Scientist: The target is a beta-hydroxyacyl-ACP dehydratase from Desulfosarcina, possibly one domain of it, and the binder is a nanobody. Residue numbers simply count along each chain as shown.
Target sequence: MTPAGPDFANLTIETLLPHRGRMLLVDEILEVDDRQATALSVVREDWPLFKDGFCNPLILIELVAQTSGIHNGLTRLKERGAGEDNGGWLVGVKQAVFHTAAIALGKRITTTAKNAFVFDDLREIAGSATIDGAIAAEVTLQVMEAK
Starting design: QVQLQESGGGLVQAGGSLRLSCAASGSTFSFGNMGWYRQAPGKEREFVAGIFRGGSAFYADSVKGRFTISRDNAKNTVYLQMNSLKPEDTAVYYCAVRLRSPGYVPLFSPSNMDYWGQGTQVTVSS

Computed backbone of the complex, before any changes:
């Protein structure tokens, strides 16, 4: 008997990410496959690093990290099935380049994360964030998948 | 207001192929996720295949490897290439579109699609 595959029609962000409540920054999945994801997020007053109408661009690192969790979460779901909630964790930020100094309340941020390198449990993530059609950040992260 | 028009259904022998098309039209909005669904006699409408705006595709287990979904965003059209057809694939096939994909809502669940086409019959004879 071959195990049934995941029910892809019924996936949500909470199926793929462990973050909940205010710590879940990603609002919509725009694209996802085994190697990459694209997400949409809207700046809220309850975000970390938010003060006086603006969020610090360092939040874009966390957004790229959560975005990478979407496609890596999909891969875990396919390999291990439902019910196993193993995440990953950020091991390092290899590079981060920011093109904005502050992000206003209500701005729509599009983040893309792609596996640039995979070796065992190590993932190198090439990511970017776009605001108003312009690149706001380019980020390279190193993530270790939990076992 | 979005209108969806399926085409390409018909009668085919087992092992054969069909290609379905679904043209989407509406006034001034971009189309989001699109999908194909089917309903066999006496059964509930079920997910067959879904595709994001950017082209990432997902399939029900029963059709994986045999069916391919694709889209042409310039024409607002989604396609379903159905190969190696089986009598069990006999159904009315519907396309549907979802305009927004809030993260708490299932991506391609039939109950959460915003607009539906009228359907096209696919009959696979043994």
């Amino acid at each position: 008997m071959t195990p049934a595959g995941p029910d892809f029609a019924n996936l949500t962000i909470e199926t793929l990410l462990p973050h909940r409540g205010r710590m879940l920054l990603v609002d919509e999945i725009l694209e996802v496959d085994d190697r990459q994801a694209t997400a949409l997020s809207v700046v809220r007053e309850d975000w970390p690093l938010f003060k006086d109408g603006f969020c610090n661009p360092l939040i874009l690192i966390e957004l790229v990290a959560q975005t990478s969790g979407i496609h890596n979460g999909l891969t875990r779901l396919k390999e291990r099935g439902a019910g196993e909630d193993n995440g990953g964790w950020l091991v390092g930020v290899k590079q981060a380049v920011f093109h904005t100094a502050a992000i206003a309340l209500g701005k729509r941020i599009t983040t893309t994360a792609k596996n640039a390198f995979v070796f065992d449990d190590l993932r190198e993530i090439a990511g970017s964030a776009t605001i108003d059609g312009a690149i706001a950040a380019e980020v390279t992260l190193q993530v270790m998948e939990a076992k | 207001q979005v209108q969806l028009q399926e085409s390409g259904g018909g009668l085919v022998q087992a092992g054969g192929s069909l290609r379905l098309s679904c043209a989407a039209s509406g006034s001034t909005f971009s189309f989001g996720n699109m999908g194909w669904y089917r309903q066999a006699p006496g059964k509930e409408r079920e997910f067959v295949a879904g595709i994001f705006r950017g082209g990432s595709a997902f399939y029900a287990d029963s059709v994986k490897g045999r069916f391919t979904i694709s889209r042409d965003n310039a024409k607002n059209t989604v396609y379903l290439q159905m190969n190696s057809l089986k009598p069990e694939d006999t159904a009315v096939y519907y396309c549907a579109v979802r305009l927004r994909s809030p993260g708490y809502v299932p991506l391609f669940s039939p109950s959460n699609m915003d607009y539906w086409g009228q359907g096209t019959q696919v009959t696979v004879s043994s």
How does the starting design sit?

Colleague: Mostly on CDR2 and CDR3. In CDR3, the binder's Gly103, Leu107, Phe108 and Ser109 pair through their backbones with the target, at Ile13 and Asp27, at Ala9 and Leu11, and at Ala9 for the last two. In CDR2, Phe52 lies along the target's Ile29 to Val32, Ser56 hydrogen-bonds around Glu31 and Val32, and Phe58 rests on Phe8, Val32 and Leu74. Everything here, structures and binding effects alike, is computed by models; none of it is an experimental finding.

Scientist: I'll call the best design so far the parent. Which direction does binding move with S56R plus P106S?

Colleague: Downward, and by a wide margin, in the prediction. In the parent, the Ser56 side chain hydrogen-bonds to the target's Glu31 and to the backbone of Val32, while Pro106 in CDR3 rests on Asn10 and Thr12. The model can't place this candidate reliably, so its new contacts are unknown. Arginine's bulk may not suit the spot serine fills, but the two edits can't be separated. The parent stays.

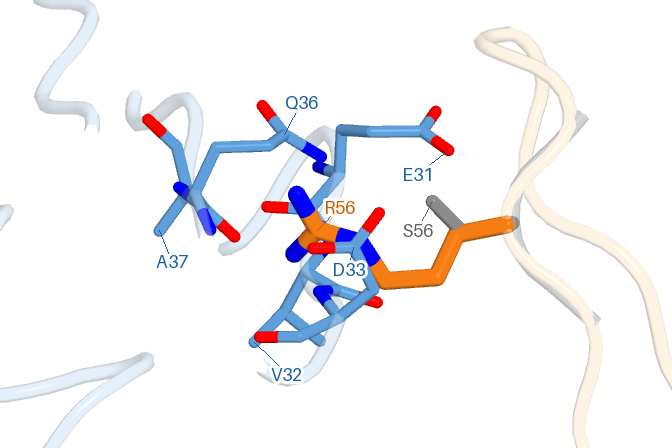
Close-up of S56R laid onto the earlier design's pose, with the old side chain gray, the new one orange and the target's Glu31, Val32, Asp33, Gln36 and Ala37 blue. Only one of the repeated predictions is pictured each time, with dashes for its possible hydrogen bonds; the text counts only contacts that most of the models share.

Scientist: How would you describe the impact of F52Y with G103S on binding?

Colleague: Negative, most likely, and plainly so. The parent's Phe52 packs against the target's Ile29, Leu30, Glu31 and Val32, and Gly103 pairs by backbone with Ile13 and Asp27. No dependable pose comes back for the candidate. One possible reason is that tyrosine brings a polar hydroxyl to a largely greasy strand. The parent is unchanged.

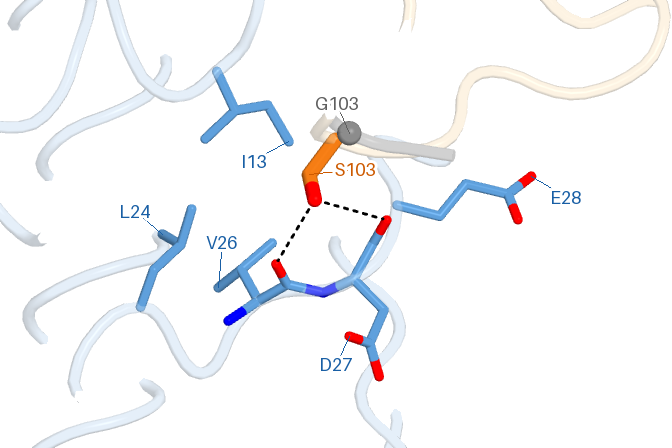
Close-up of G103S with the target's Ile13, Leu24, Val26, Asp27 and Glu28.

Scientist: I'd welcome your opinion on whether F52I and S56I together push the affinity up or down.

Colleague: Down, by the prediction, though not drastically. Both edits are in CDR2, where Phe52 covers the target's Ile29 to Val32 and Ser56 bonds to Glu31 and Val32. Again the modelled pose is too uncertain to read. Isoleucine can't hydrogen-bond through its side chain as serine does, which may contribute. We keep the parent.

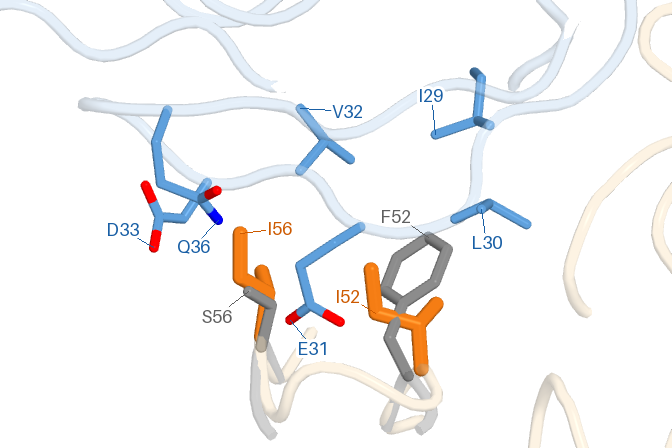
Close-up of S56I and F52I laid onto the earlier design's pose, with the target's Ile29, Leu30, Glu31, Val32, Asp33 and Gln36.

Scientist: Hypothetically, would Y104K with L107F make this binder worse at binding the target, or better?

Colleague: Better, by a large predicted step. Both sit in CDR3. Tyr104 had only a slight touch on the target's Thr12; Lys104 lies against Leu24. Leu107 packed on Leu11 alone, whereas Phe107 reaches Leu11, Thr12, Ile13, Leu16 and Ile29, though its backbone gives up Ala9. Elsewhere, the binder's Arg53 forms a salt bridge with Glu31, while Gly54 and Ser56 lose backbone bonds to that residue. The larger aromatic ring probably suits this nonpolar patch, but the edits came as a pair. This candidate becomes the parent.

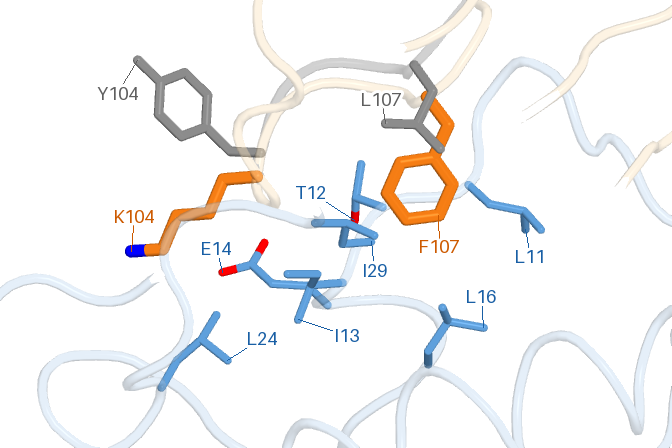
Close-up of L107F and Y104K with the target's Leu11, Thr12, Ile13, Glu14, Leu16, Leu24 and Ile29.

Scientist: With respect to the target, is the S101G and S109L variant predicted to improve on the new parent?

Colleague: No, it is roughly equal. Ser101 in CDR3 bonds by backbone to the target's Glu28 and Ile29, and Gly101 keeps only a faint contact with Glu28. At 109, the backbone pairing with Ala9 survives the change to leucine, as it doesn't depend on the side chain. Arg100 shifts from Glu28 to Leu30 and comes near the target's Arg108, a like charge. The contacts alone would suggest a loss, so they don't fully explain the tie. The parent stays.

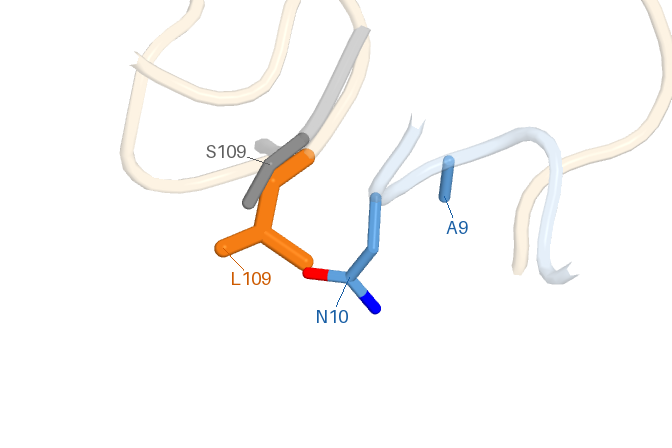
Close-up of S109L with the target's Ala9 and Asn10.

Scientist: Predict the direction in which F58Y plus F107Y shifts affinity for the target.

Colleague: Downward; affinity likely drops a long way. In the parent, Phe58 of CDR2 packs on the target's Phe8, Leu74 and Lys78, and Phe107 fills its patch from Leu11 to Ile29. The candidate has no pose worth trusting. Each edit adds only a hydroxyl, so a polar group in a nonpolar setting is a fair suspect, at either position or both. No change to the parent.

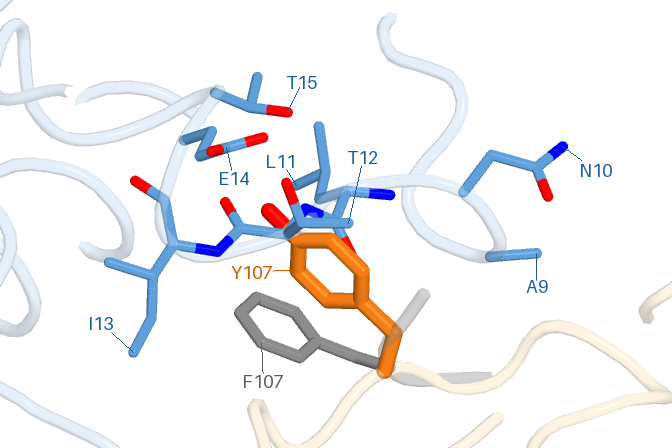
Close-up of F107Y laid onto the earlier design's pose, with the target's Ala9, Asn10, Leu11, Thr12, Ile13, Glu14 and Thr15.

Scientist: Which direction does binding move with G54L and F107S?

Colleague: Down again, steeply, in the model's view. The whole binder settles in a different pose. Leu54 does pack on the target's Leu30 and Glu31, where Gly54 made only light contact nearby. But Ser107 just grazes Phe8 and Ala9, and everything Phe107 held is gone. Serine is probably too small and polar to fill that patch, though G54L may share the blame. The parent holds.

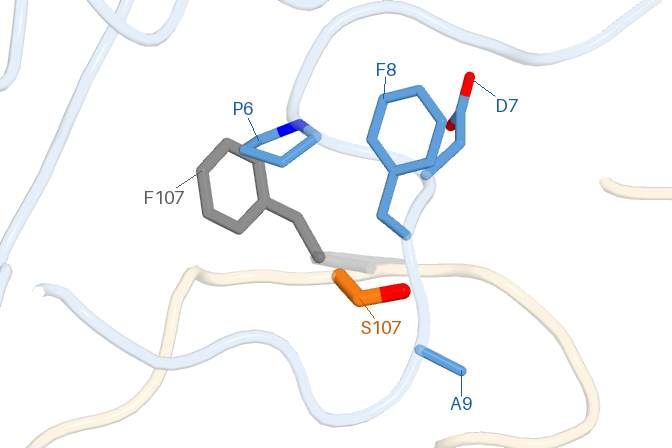
Close-up of F107S, the old binder laid onto the new pose, with the target's Pro6, Asp7, Phe8 and Ala9.

Scientist: How would you describe the impact of G54S with S56T?

Colleague: Negative, most likely, and strongly so. Ser54 gains a backbone bond to the target's Glu31 and a side-chain bond to the backbone of Val32. Against that, Thr56 keeps only a side-chain bond to Val32's backbone. Ser56 had paired with Val32 backbone to backbone, packed on Val32 and Asp33, and bonded to Lys78. Gly55 loses its pairing with Val32 too. The extra bulk in this tight turn of contacts may disturb it. The parent stands.

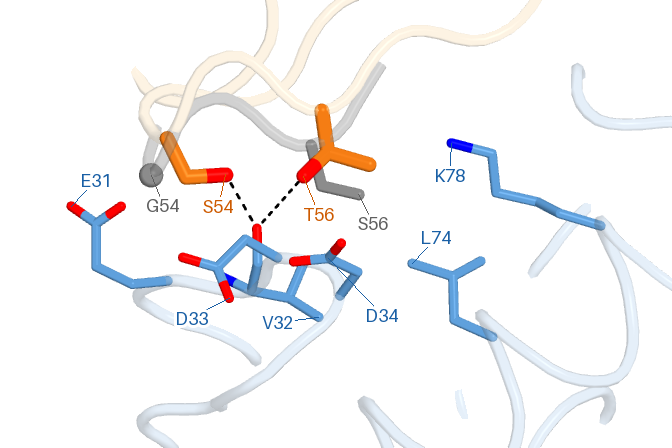
Close-up of S56T and G54S with the target's Glu31, Val32, Asp33, Asp34, Leu74 and Lys78.

Scientist: Your opinion on G32I together with S56A: does it push affinity up or down?

Colleague: Up, a clear predicted gain. Gly32 in CDR1 had no steady contact, and Ile32 now packs on the target's Leu30. Ala56 drops serine's bond to Lys78 but keeps the backbone pairing with Val32 and the packing on Val32 and Asp33. Neighbouring Ala57 picks up a backbone bond to Lys78. Some contacts go, including Ser101's bond to Glu28. The new greasy contact from isoleucine is a likely help, though the pair can't be split. This is the new parent.

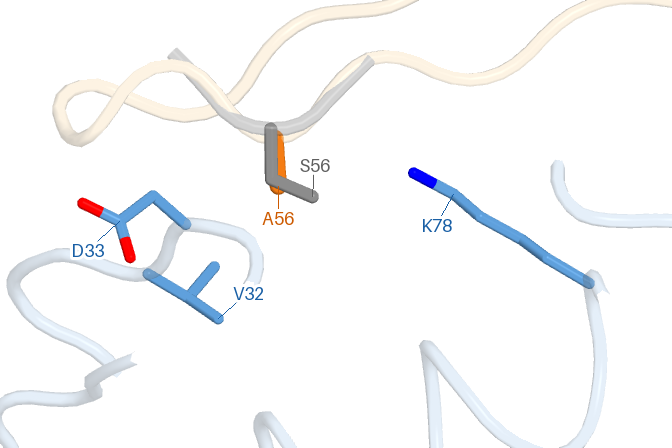
Close-up of S56A with the target's Val32, Asp33 and Lys78.

Scientist: Hypothetically, would G55I and Y59I make the binder worse or better?

Colleague: Much worse, as predicted. The contacts say little about why. Ile55 keeps glycine's backbone pairing with the target's Val32, and residue 59 only brushes Phe8 before and after. The one listed loss is Ala57's bond to Lys78, which looks small for so large a drop. A branched side chain may strain a loop where glycine sat, but that is a guess. The parent is retained.

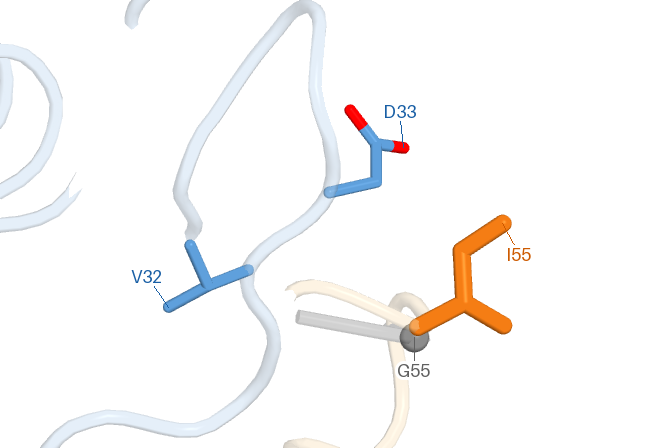
Close-up of G55I with the target's Val32 and Asp33.

Scientist: Is the R53Y and R100K variant predicted to be an improvement on the parent?

Colleague: No, a big step backward. The parent's Arg53 in CDR2 forms a salt bridge with the target's Glu31, and Arg100 in CDR3 forms one with Glu28. Tyr53 has only a light touch on Leu30, and Lys100, still positive, merely grazes Glu28. Gly55 and Ala56 also lose their pairing with Val32. Losing two charge pairs is the likely reason. We return to the parent.

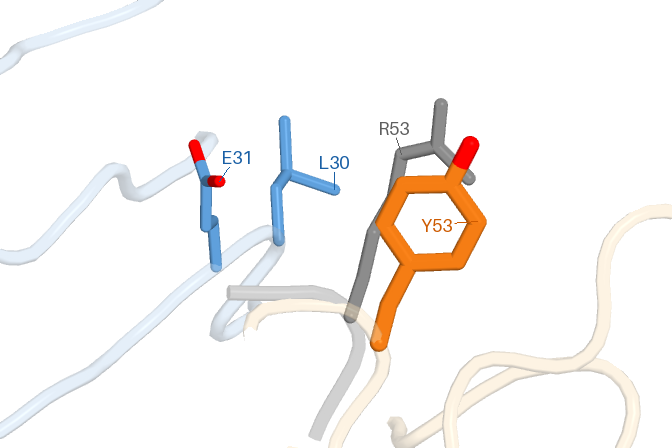
Close-up of R53Y with the target's Leu30 and Glu31.

Scientist: Predict the shift in affinity from P106K plus F107L.

Colleague: Downward; affinity likely falls sharply. Lys106 does well on paper: it keeps proline's packing on the target's Asn10 and Thr12 and adds a hydrogen bond to Asn10. Leu107, however, packs only on Leu11, giving up Thr12, Ile13 and Ile29, and the neighbouring Phe108 lets go of Ala9. Leucine's smaller nonpolar surface is the probable weakness. The parent remains.

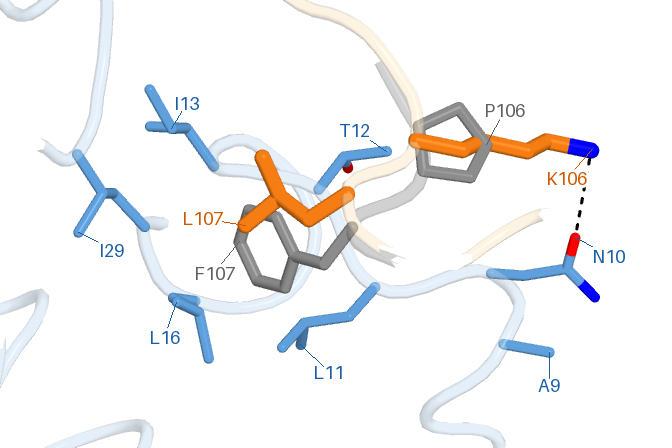
Close-up of F107L and P106K with the target's Ala9, Asn10, Leu11, Thr12, Ile13, Leu16 and Ile29.

Scientist: Which direction does binding move with S101G and V105Y?

Colleague: Downward, and far, by the prediction. Gly101 loses the backbone pairing with the target's Ile29. Tyr105 touches Leu11 and Thr12 as lightly as valine did, so its size buys nothing. Lys104 comes off Leu24 and Phe108 loses its pairing with Ala9, while Phe52 and Phe58 gain packing on Leu11. S101G was near neutral earlier beside S109L, so V105Y is a suspect, though the parent has changed since. That parent is kept.

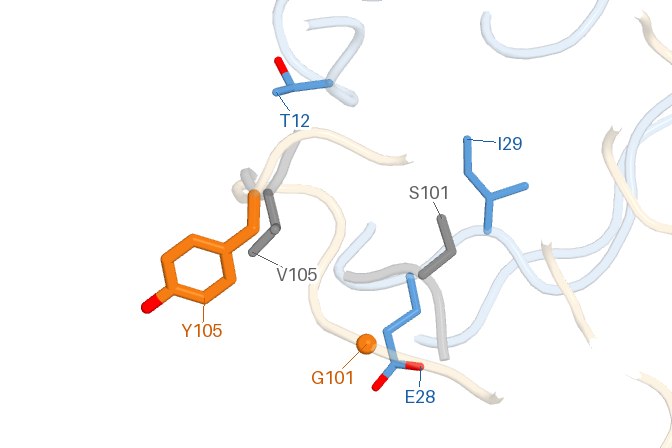
Close-up of S101G and V105Y with the target's Thr12, Glu28 and Ile29.

Scientist: And the impact of I32V with F107V?

Colleague: Negative, most likely, and large. Val32 still packs on the target's Leu30, so little visibly changes there. Val107 keeps its backbone pairing with Leu11 but, of the patch, packs on Leu11 alone. The smaller side chain at 107 is the likelier cause. The parent stays put.

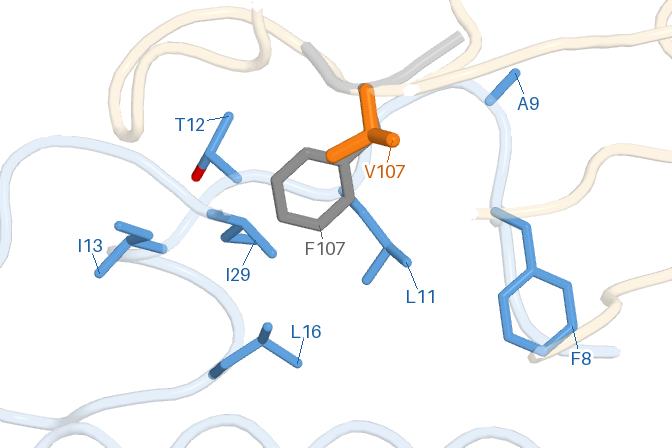
Close-up of F107V with the target's Phe8, Ala9, Leu11, Thr12, Ile13, Leu16 and Ile29.

Scientist: Do Y59F and G103R push affinity up or down?

Colleague: Up, a clear gain in the prediction. Phe59 brushes the target's Phe8 just as tyrosine did. Arg103 keeps glycine's backbone pairing with Ile13 and Asp27 and extends it to Glu14. Its side chain forms a salt bridge with Asp27, bonds to the backbones of Leu24 and Val26, and packs on Glu14, Leu24 and Asp27, despite sitting near the like-charged Arg44. Opposite charges probably favor it. This candidate is the new parent.

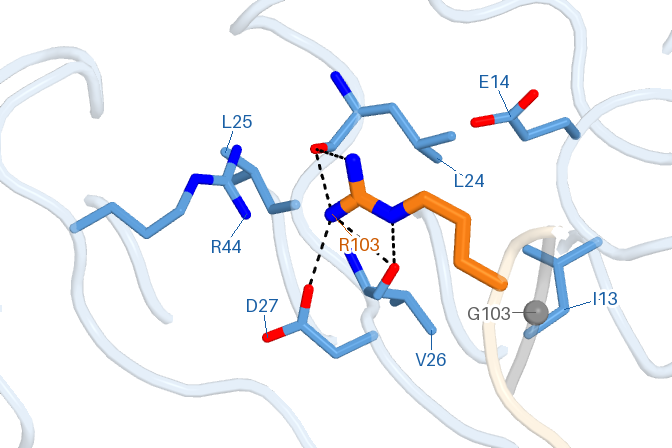
Close-up of G103R with the target's Ile13, Glu14, Leu24, Leu25, Val26, Asp27 and Arg44.

Scientist: Hypothetically, would V105I and F108L make it worse or better?

Colleague: Worse, by a wide predicted margin. Ile105 is as lightly placed as valine was. Leu108 loses both the backbone pairing and the packing on the target's Ala9, and packs on Phe8 instead. Phe107 drops its own pairing with Ala9, and Arg103 no longer packs on Glu14. Losing the aromatic ring at 108 may unsettle this stretch. The parent is unchanged.

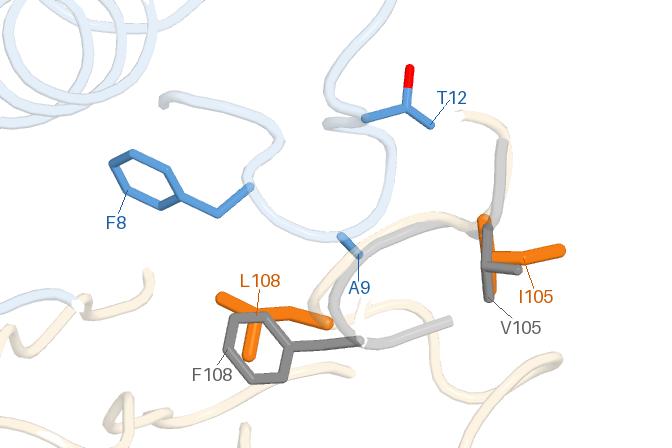
Close-up of F108L and V105I with the target's Phe8, Ala9 and Thr12.

Scientist: So which design is best overall?

Colleague: The one carrying G32I, S56A, Y59F, G103R, Y104K and L107F, predicted to bind far better than the starting design.
Best design: QVQLQESGGGLVQAGGSLRLSCAASGSTFSFINMGWYRQAPGKEREFVAGIFRGGAAFFADSVKGRFTISRDNAKNTVYLQMNSLKPEDTAVYYCAVRLRSPRKVPFFSPSNMDYWGQGTQVTVSS

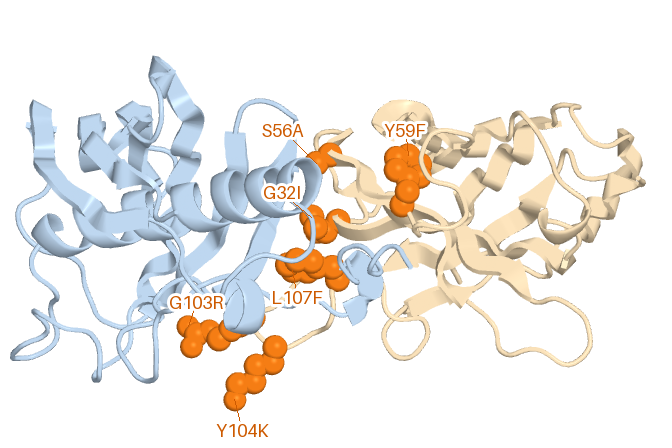
The whole final complex, target pale blue and binder pale orange, with the side chains that differ from the start as orange spheres.

Scientist: What does this target want from a binder?

Colleague: Every candidate changed two residues, so these are leanings in the predictions, not proofs.

The firmest concerns position 107, which faces the target's Leu11, Thr12, Ile13, Leu16 and Ile29. The predictions favor phenylalanine: leucine, valine, serine and tyrosine all appear in losing pairs. Next to it, keep Phe108 on Ala9 and Pro106 on Asn10 and Thr12.

The second theme is charge. The target offers Asp27, Glu28 and Glu31, and the best design meets them with Arg103, Arg100 and Arg53. Serine at 103 sat in a losing pair and arginine in a winning one, so polarity alone may not be enough there.

In CDR2, keep Phe52 and Phe58 aromatic and free of a hydroxyl, and keep 54 and 55 as glycine. Position 56 seems to want something small: alanine was in a winning pair, while threonine, isoleucine and arginine were in losing ones. In CDR1, a greasy residue at 32 can reach Leu30.

Avoid polar or undersized side chains in the nonpolar patch and bulk in the tight part of CDR2. Be wary, too, of counting contacts: Lys106 and Ser54 both gained hydrogen bonds in candidates predicted to be much worse.